# Side-chain substitutions in a minibinder against a Scardovia CRM domain-containing protein

An isoleucine on a β-strand offers a binder both a branched hydrophobic side chain and a backbone that can form hydrogen bonds. One such residue lies in the site considered here, on a CRM domain-containing protein from Scardovia. All structures and outcomes below are computed, and none comes from measurement.

Target sequence: MTDFAQAPREDPTAGNPALPQDGFPQGDTASSPAPHLEPGRVRKPLTKSQIKSLRTLAQPLKPLVIIGKNNVTDAVANQVDQTLEGRELVKVQVLGESDVSSAEAAAALADRLHAAVISVMGKRAVLYRRSRRNDIDHIRLGV

Starting binder, 65 residues: NSEKRIIERELEIIQDRIIFLREMVKILEKEGREENREIIREIKEIIKRLYKIQEILLDRLDEEQ

The two are predicted to dock like this:
């Protein structure tokens, strides 16, 4: 429908992550009739080298998003979405009172937000998504 | 242990404040009024301090685990 309502945005890198596929719809496509032809949104899977680079960048990060007893709520997902648009890489913390593991929370967030899961370790996980903003310093992933 | 539960409750409270304040900034920025510039700046400083407190509490939570 449309992104035509806002000023056009150009994304000079095509390095947006794609989720691994396993027979269910591709993480980057609408489930509708023309998934391969979304204008302006060409996505490629992250290479293993790119994931390794993102993991290195993520090591010193502190968690910015907390997932507590209410698990992954709409409010938490919106906070992750906003944080990805400003930072492209976000570490989340799952508290002991949550019913979901960090792997489960990361998978749900990545699917909902069209982000990539970069790592899962203990009660923490890291998500990546290239921002569409042009006023930030984008993470450079190489080719 | 009771200290871990206290820290986790505080982390949830702080995150609720961060979420609310970030939404307030979005609303004020969308309005675009010049008189809102100072309050937006002050709210962003509060958010920054809340993230710092969150970091400190996360470090303490790691010590309790």
């Amino acid at each position: 429908m449309t992104d035509f309502a806002q000023a056009p945005r150009e994304d000079p890198t095509a390095g947006n992550p794609a989720l691994p596929q396993d027979g269910f719809p591709q993480g980057d496509t609408a489930s509708s009739p023309a998934p391969h032809l979304e204008p302006g949104r060409v996505r490629k899977p992250l290479t293993k080298s790119q994931i390794k680079s993102l993991r290195t960048l993520a090591q010193p990060l502190k968690p910015l998003v907390i997932i507590g007893k209410n698990n992954v709520t709409d409010a938490v997902a919106n906070q992750v979405d906003q944080t990805l648009e400003g930072r492209e890489l976000v570490k989340v913390q799952v508290l002991g009172e949550s019913d979901v593991s960090s792997a489960e929370a990361a998978a749900a967030l990545a699917d909902r937000l069209h982000a990539a899961v970069i790592s899962v370790m203990g009660k923490r996980a890291v998500l990546y998504r290239r921002s569409r903003r042009n006023d930030i310093d984008h993470i450079r992933l190489g080719v | 242990n009771s200290e871990k539960r206290i820290i986790e409750r505080e982390l949830e409270i702080i995150q609720d404040r961060i979420i609310f304040l970030r939404e307030m900034v979005k609303i004020l920025e969308k309005e675009g009024r010049e008189e809102n510039r100072e309050i937006i700046r002050e709210i962003k400083e509060i958010i920054k301090r809340l993230y710092k407190i969150q970091e400190i509490l996360l470090d303490r939570l790691d010590e309790e685990q």

Target Ile66 meets two binder helices. From helix 1, Leu11 packs against it and Gln15 hydrogen-bonds to its backbone, while Ile19 and Arg22 reach a target helix bearing Gln79 and Thr83. From helix 2, Gln54 and Leu58 also touch target Ile66, and Asp59 and Asp62 form salt bridges with target Lys62 and Arg124, respectively. Each step modifies the current lead, meaning the best design so far, and is compared with it.

Step 1. Leu58Phe is predicted to impair binding severely. The ring touches the same target residues as the leucine (Pro63, Ile66 and Gln93), but the binder shifts and its Gln54 loses a hydrogen bond to the backbone of target Leu64. The bulkier, more rigid side chain probably cannot fit without displacing its neighbours. Leucine stays.

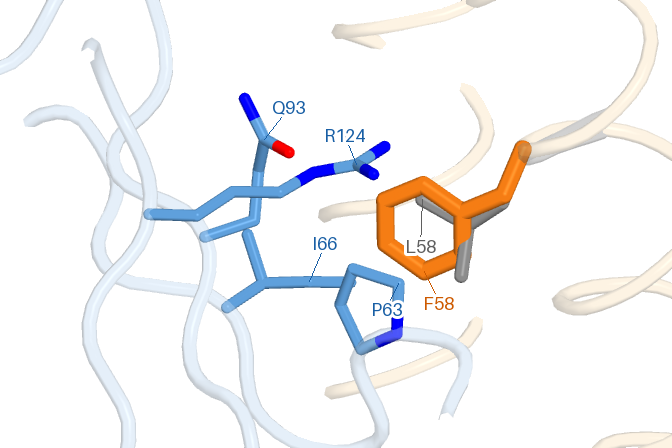
Leu58Phe beside target Pro63, Ile66, Gln93 and Arg124, with the old side chain gray, the new one orange and target residues blue. Only one of the repeated predictions is pictured each time, with dashes for its possible hydrogen bonds; the discussion ignores those that don't recur across predictions.

Step 2. With Arg22Phe, the modelled interface improves. The arginine's hydrogen bond to target Thr83 gives way to packing against target Leu19, Gln79 and Gln82. In the shifted pose, binder Gln15 and Tyr51 both gain hydrogen bonds to target Gln79. Glutamine's methylene groups and flat amide can support a ring, which may explain why a polar helix accepts phenylalanine. This variant becomes the current lead.

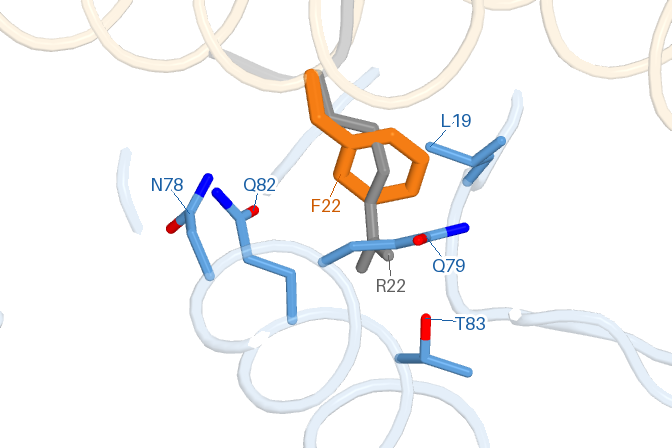
Arg22Phe with target Leu19, Gln79, Gln82 and Thr83.

Step 3. Phe22Leu + Glu29Arg scores below the current lead and is discarded. Leu22 keeps target Gln79 and gains Pro25, but loses Leu19 and Gln82. Binder position 29 only grazes the target with either side chain. Removal of the ring is the likelier cause, although the pairing prevents a firm assignment.

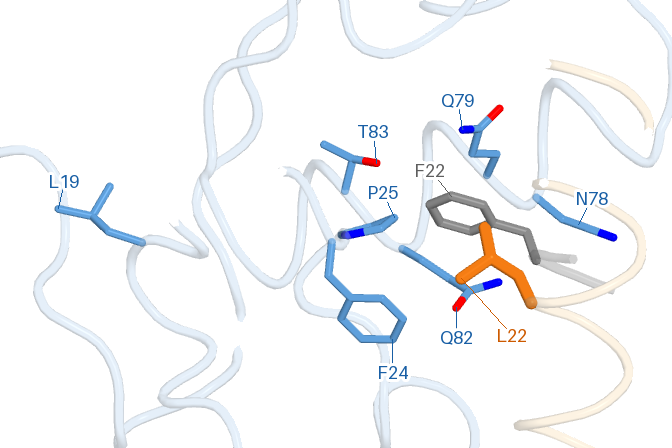
Phe22Leu with target Leu19, Pro25, Gln79 and Gln82.

Step 4. Gln15Leu + Arg49Lys is predicted to be strongly deleterious. Leu15 still packs on target Ile66, but its hydrocarbon side chain cannot reproduce the hydrogen bonds to that residue's backbone and to target Gln79. Binder Ile19 and Phe22 also slip off Gln79. Because binder position 49 makes no stable contact either way, the lost hydrogen bonds are the more plausible explanation. Neither change is kept.

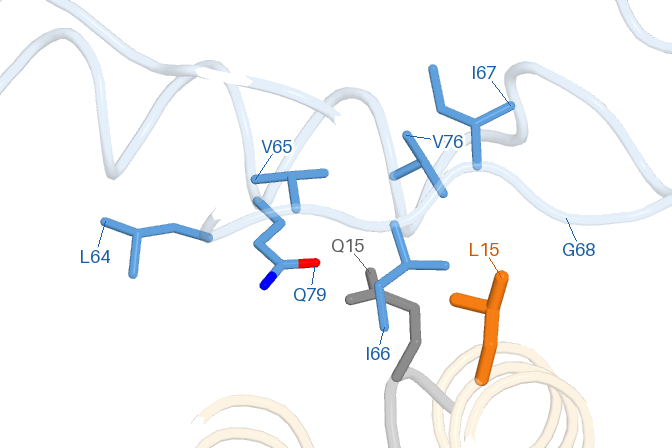
Gln15Leu with target Val65, Ile66 and Gln79.

Step 5. Lys26Tyr + Lys48Gln is predicted to be neutral. Binder Lys26 only brushes target Asn78 and Gln82, and the tyrosine finds no lasting partner. Position 48 trades faint contacts for others near the target's N-terminus. Both positions appear peripheral, and the current lead stands.

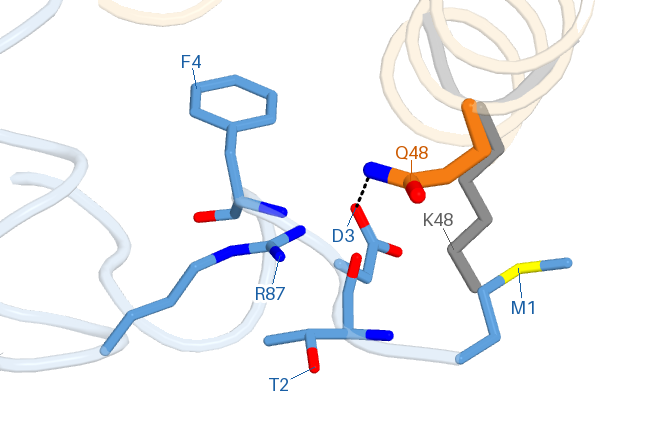
Lys48Gln near target Thr2, Asp3, Phe4 and Arg87.

Step 6. On introducing Leu11Phe + Gln54Asn, the modelled interface deteriorates sharply, and the binder can no longer be placed reliably. In the current lead, Leu11 packs on target Ile66 and Leu95, while Gln54 touches Ile66 and bonds to the target's Leu64 backbone. A ring may crowd the first site, or the shorter asparagine may fall short at the second. Both are rejected.

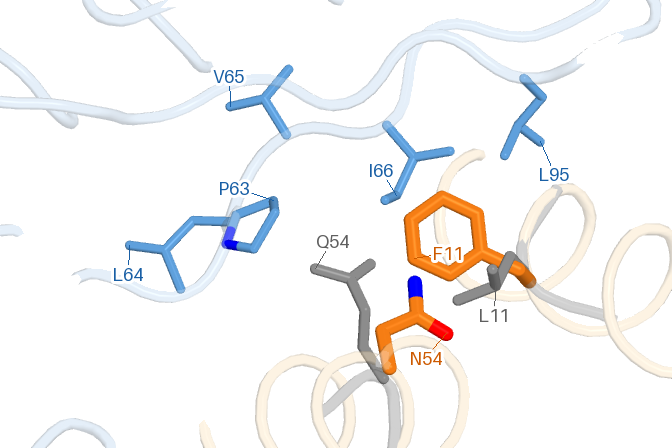
Leu11Phe + Gln54Asn laid onto the earlier pose, with target Leu64, Ile66 and Leu95.

Step 7. Lys52Trp + Leu58Asp scores far below the current lead, with no dependable pose, and is dropped. Binder Lys52 had rested against target Asp11, and Leu58 against target Pro63, Ile66 and Gln93. Burying a carboxylate against proline and isoleucine would be costly, though the tryptophan may contribute too.

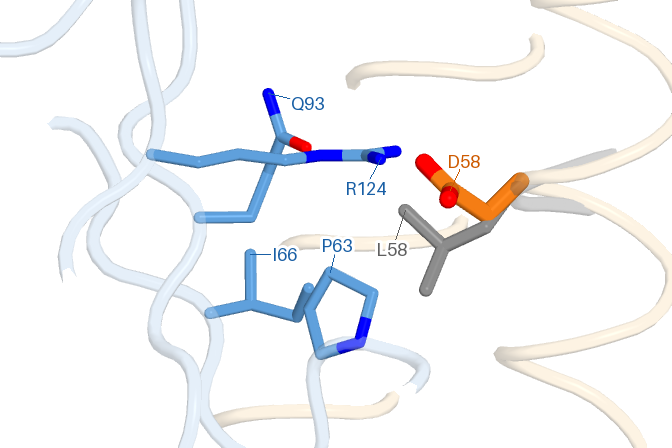
Leu58Asp laid onto the earlier pose, with target Pro63, Ile66 and Gln93.

Step 8. Phe22Met + Glu55Tyr is predicted to impair binding. Met22 retains target Gln79 and Gln82 but loses Leu19. Tyr55 still packs on target Lys62 and adds Pro12, though it removes a negative charge beside the lysine. Either substitution could be responsible, but the result is consistent with a preference for a ring at position 22. The current lead is retained.

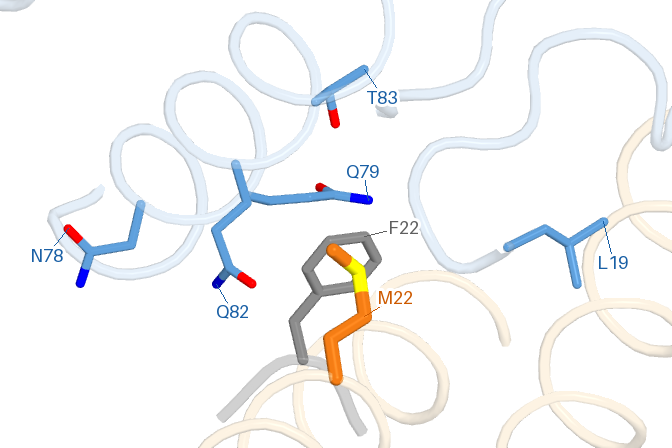
Phe22Met with target Leu19, Gln79 and Gln82.

Step 9. Lys44Asn + Arg49Ala scores level with the current lead and is not adopted. Binder position 44 exchanges packing on target Phe24 for packing on Phe4, and position 49 still has no steady partner. Neither long, basic side chain seems necessary.

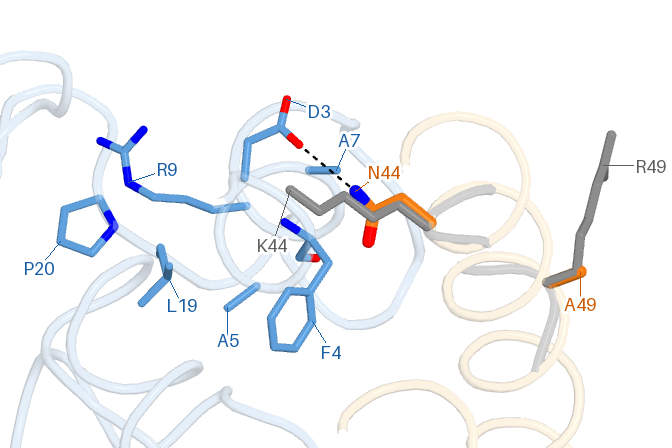
Lys44Asn + Arg49Ala in a view that includes target Phe4, Leu19 and Pro20.

Step 10. Glu29Phe leaves the modelled interface about as good as before. The glutamate hardly reaches target Gly27, whereas the ring packs on target Pro25. Aromatic rings often pair well with proline, but this contact at the margin brings no evident gain, so glutamate remains.

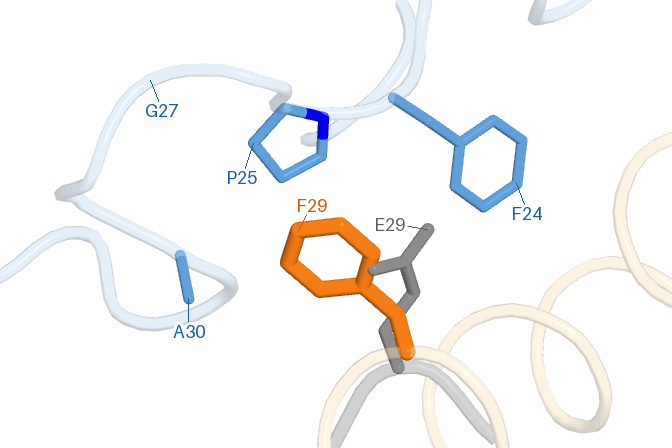
Glu29Phe with target Phe24, Pro25 and Gly27.

Step 11. Gln15His + Leu61Tyr is predicted to be beneficial. His15 preserves the hydrogen bonds to the target's Ile66 backbone and Gln79, and its ring extends the packing to target Val65 and Gln79. Tyr61 reaches target Leu95, where leucine had no stable contact. As the pose adjusts, binder Glu23 meets target Asn78 and binder Leu11 leaves Ile66. Either substitution may supply the gain, and both enter the current lead.

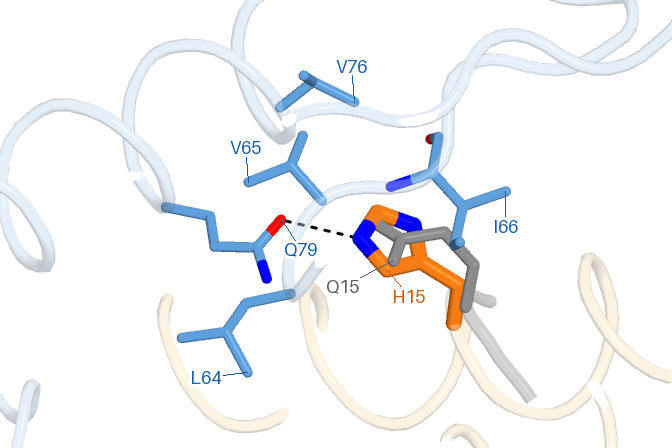
Gln15His with target Val65, Ile66 and Gln79.

Step 12. With Lys26Ser + Leu58Trp, the modelled interface deteriorates. Ser26 gives up the lysine's faint contacts. Trp58 keeps target Pro63 and Ile66, adds Lys62 and Gln93, and hydrogen-bonds to the Pro63 backbone. However, the binder shifts, and its Glu8 and Glu12 lose their bonds to the backbone of target Gly96 and Lys69, respectively. The pair is set aside.

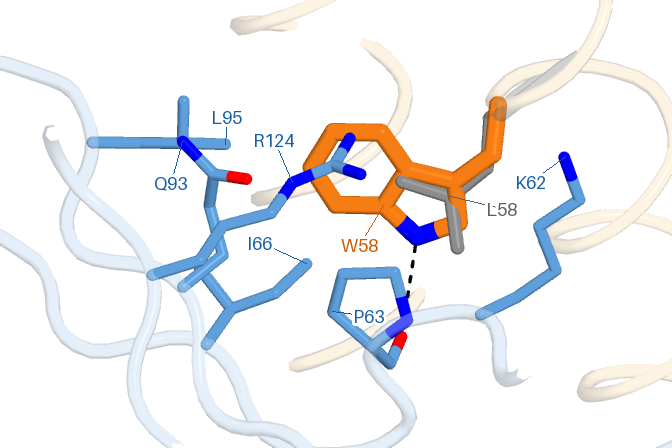
Leu58Trp with target Lys62, Pro63, Ile66 and Gln93.

Step 13. Leu58Trp alone is predicted to be strongly deleterious. The indole makes the same new contacts, while binder Glu8 again loses its bond to target Gly96 and binder Leu11 leaves target Leu95. As with phenylalanine, extra bulk seems to disturb the fit elsewhere, outweighing any local gain. The contacts do not explain why the penalty is milder alongside Lys26Ser. Leu58 is kept.

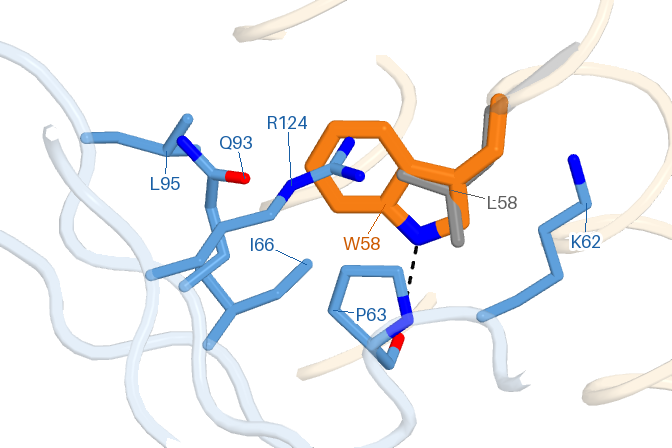
Leu58Trp with target Pro63, Ile66, Leu95 and Arg124.

Step 14. Lys48Phe has no appreciable effect on predicted binding. Neither side chain holds a contact with the target, so the ring presumably has nothing to bury itself against. The current lead is unchanged.

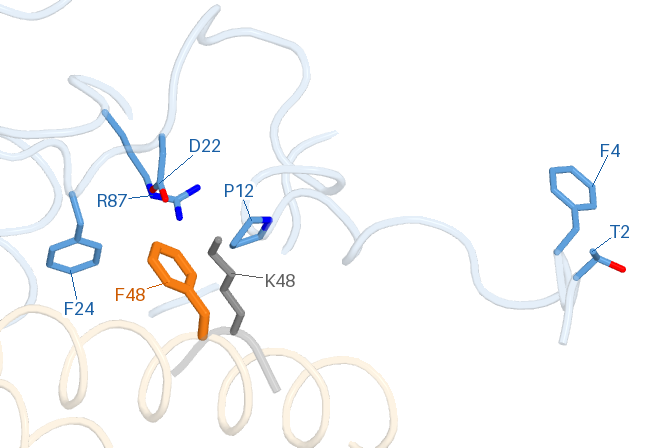
Lys48Phe with target Phe4, Pro12 and Phe24.

Step 15. Lys44Trp is predicted to be neutral and is not carried forward. The lysine packs on target Phe24, and the tryptophan on target Leu19 instead. As in step 9, this position seems to swap partners at little cost or benefit.

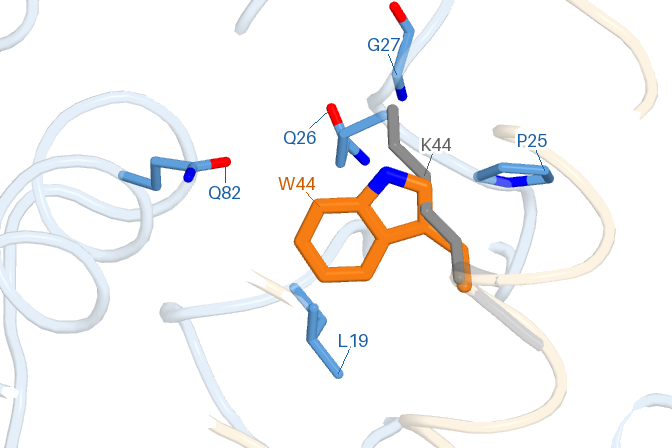
Lys44Trp with target Leu19, Pro25 and Gln26.

Step 16. Phe22Ala + Asp62His is predicted to impair binding greatly, and no credible pose emerges. Alanine removes the ring that lay on target Gln79 and Gln82, while histidine removes the binder carboxylate paired with target Arg124. Both losses could matter, and their shares cannot be separated. The variant is rejected.

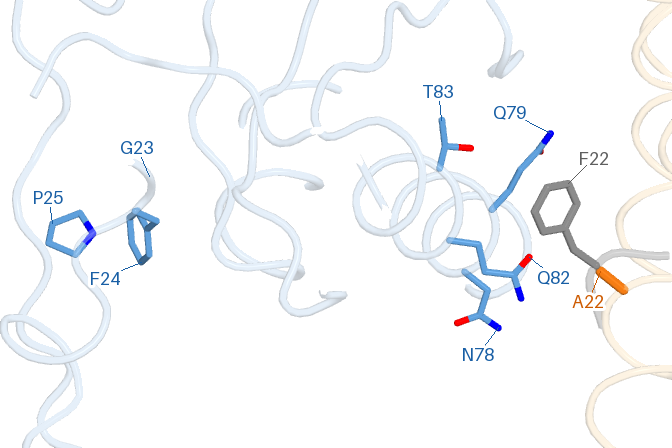
Phe22Ala with target Asn78, Gln79 and Gln82.

Step 17. Glu55Lys scores about the same as the current lead, which remains in place. The salt bridge to target Lys62 disappears, but packing against that residue persists. Binder Asp59 also pairs with this lysine in the current lead, which may explain why the charge reversal is tolerated.

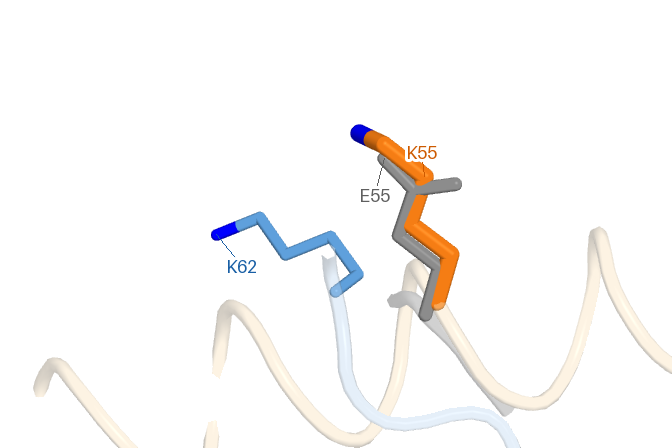
Glu55Lys beside target Lys62.

The best design overall is that of step 11, carrying Gln15His + Arg22Phe + Leu61Tyr. It scores above the starting binder, and its interface is predicted with confidence.

Final binder: NSEKRIIERELEIIHDRIIFLFEMVKILEKEGREENREIIREIKEIIKRLYKIQEILLDRYDEEQ

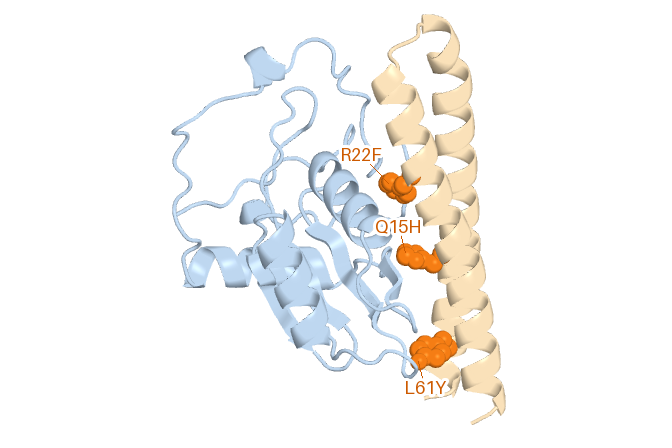
The final complex, with the target pale blue, the binder pale orange and the side chains that differ from the start shown as orange spheres.

The predictions favor a binder that covers target Ile66 closely and satisfies the backbone around it. Binder position 15 calls for a side chain that hydrogen-bonds to both the Ile66 backbone and target Gln79, as histidine and glutamine do. Position 58 suits leucine, and position 22 suits phenylalanine laid against target Gln79 and Gln82. Tyr61 against target Leu95 belongs to the favored combination, though it is never tested alone. Binder Leu11, Gln54 and Asp62 are worth preserving, on the weaker evidence of paired substitutions.

The models argue against aromatic bulk at binder position 58 and, less directly, against a negative charge there, a purely nonpolar residue at 15, or a smaller, nonaromatic one at 22. Binder positions 26, 29, 44, 48, 49 and 55 tolerate some changes, but the large hydrophobic side chains tried at these positions bring no predicted gain.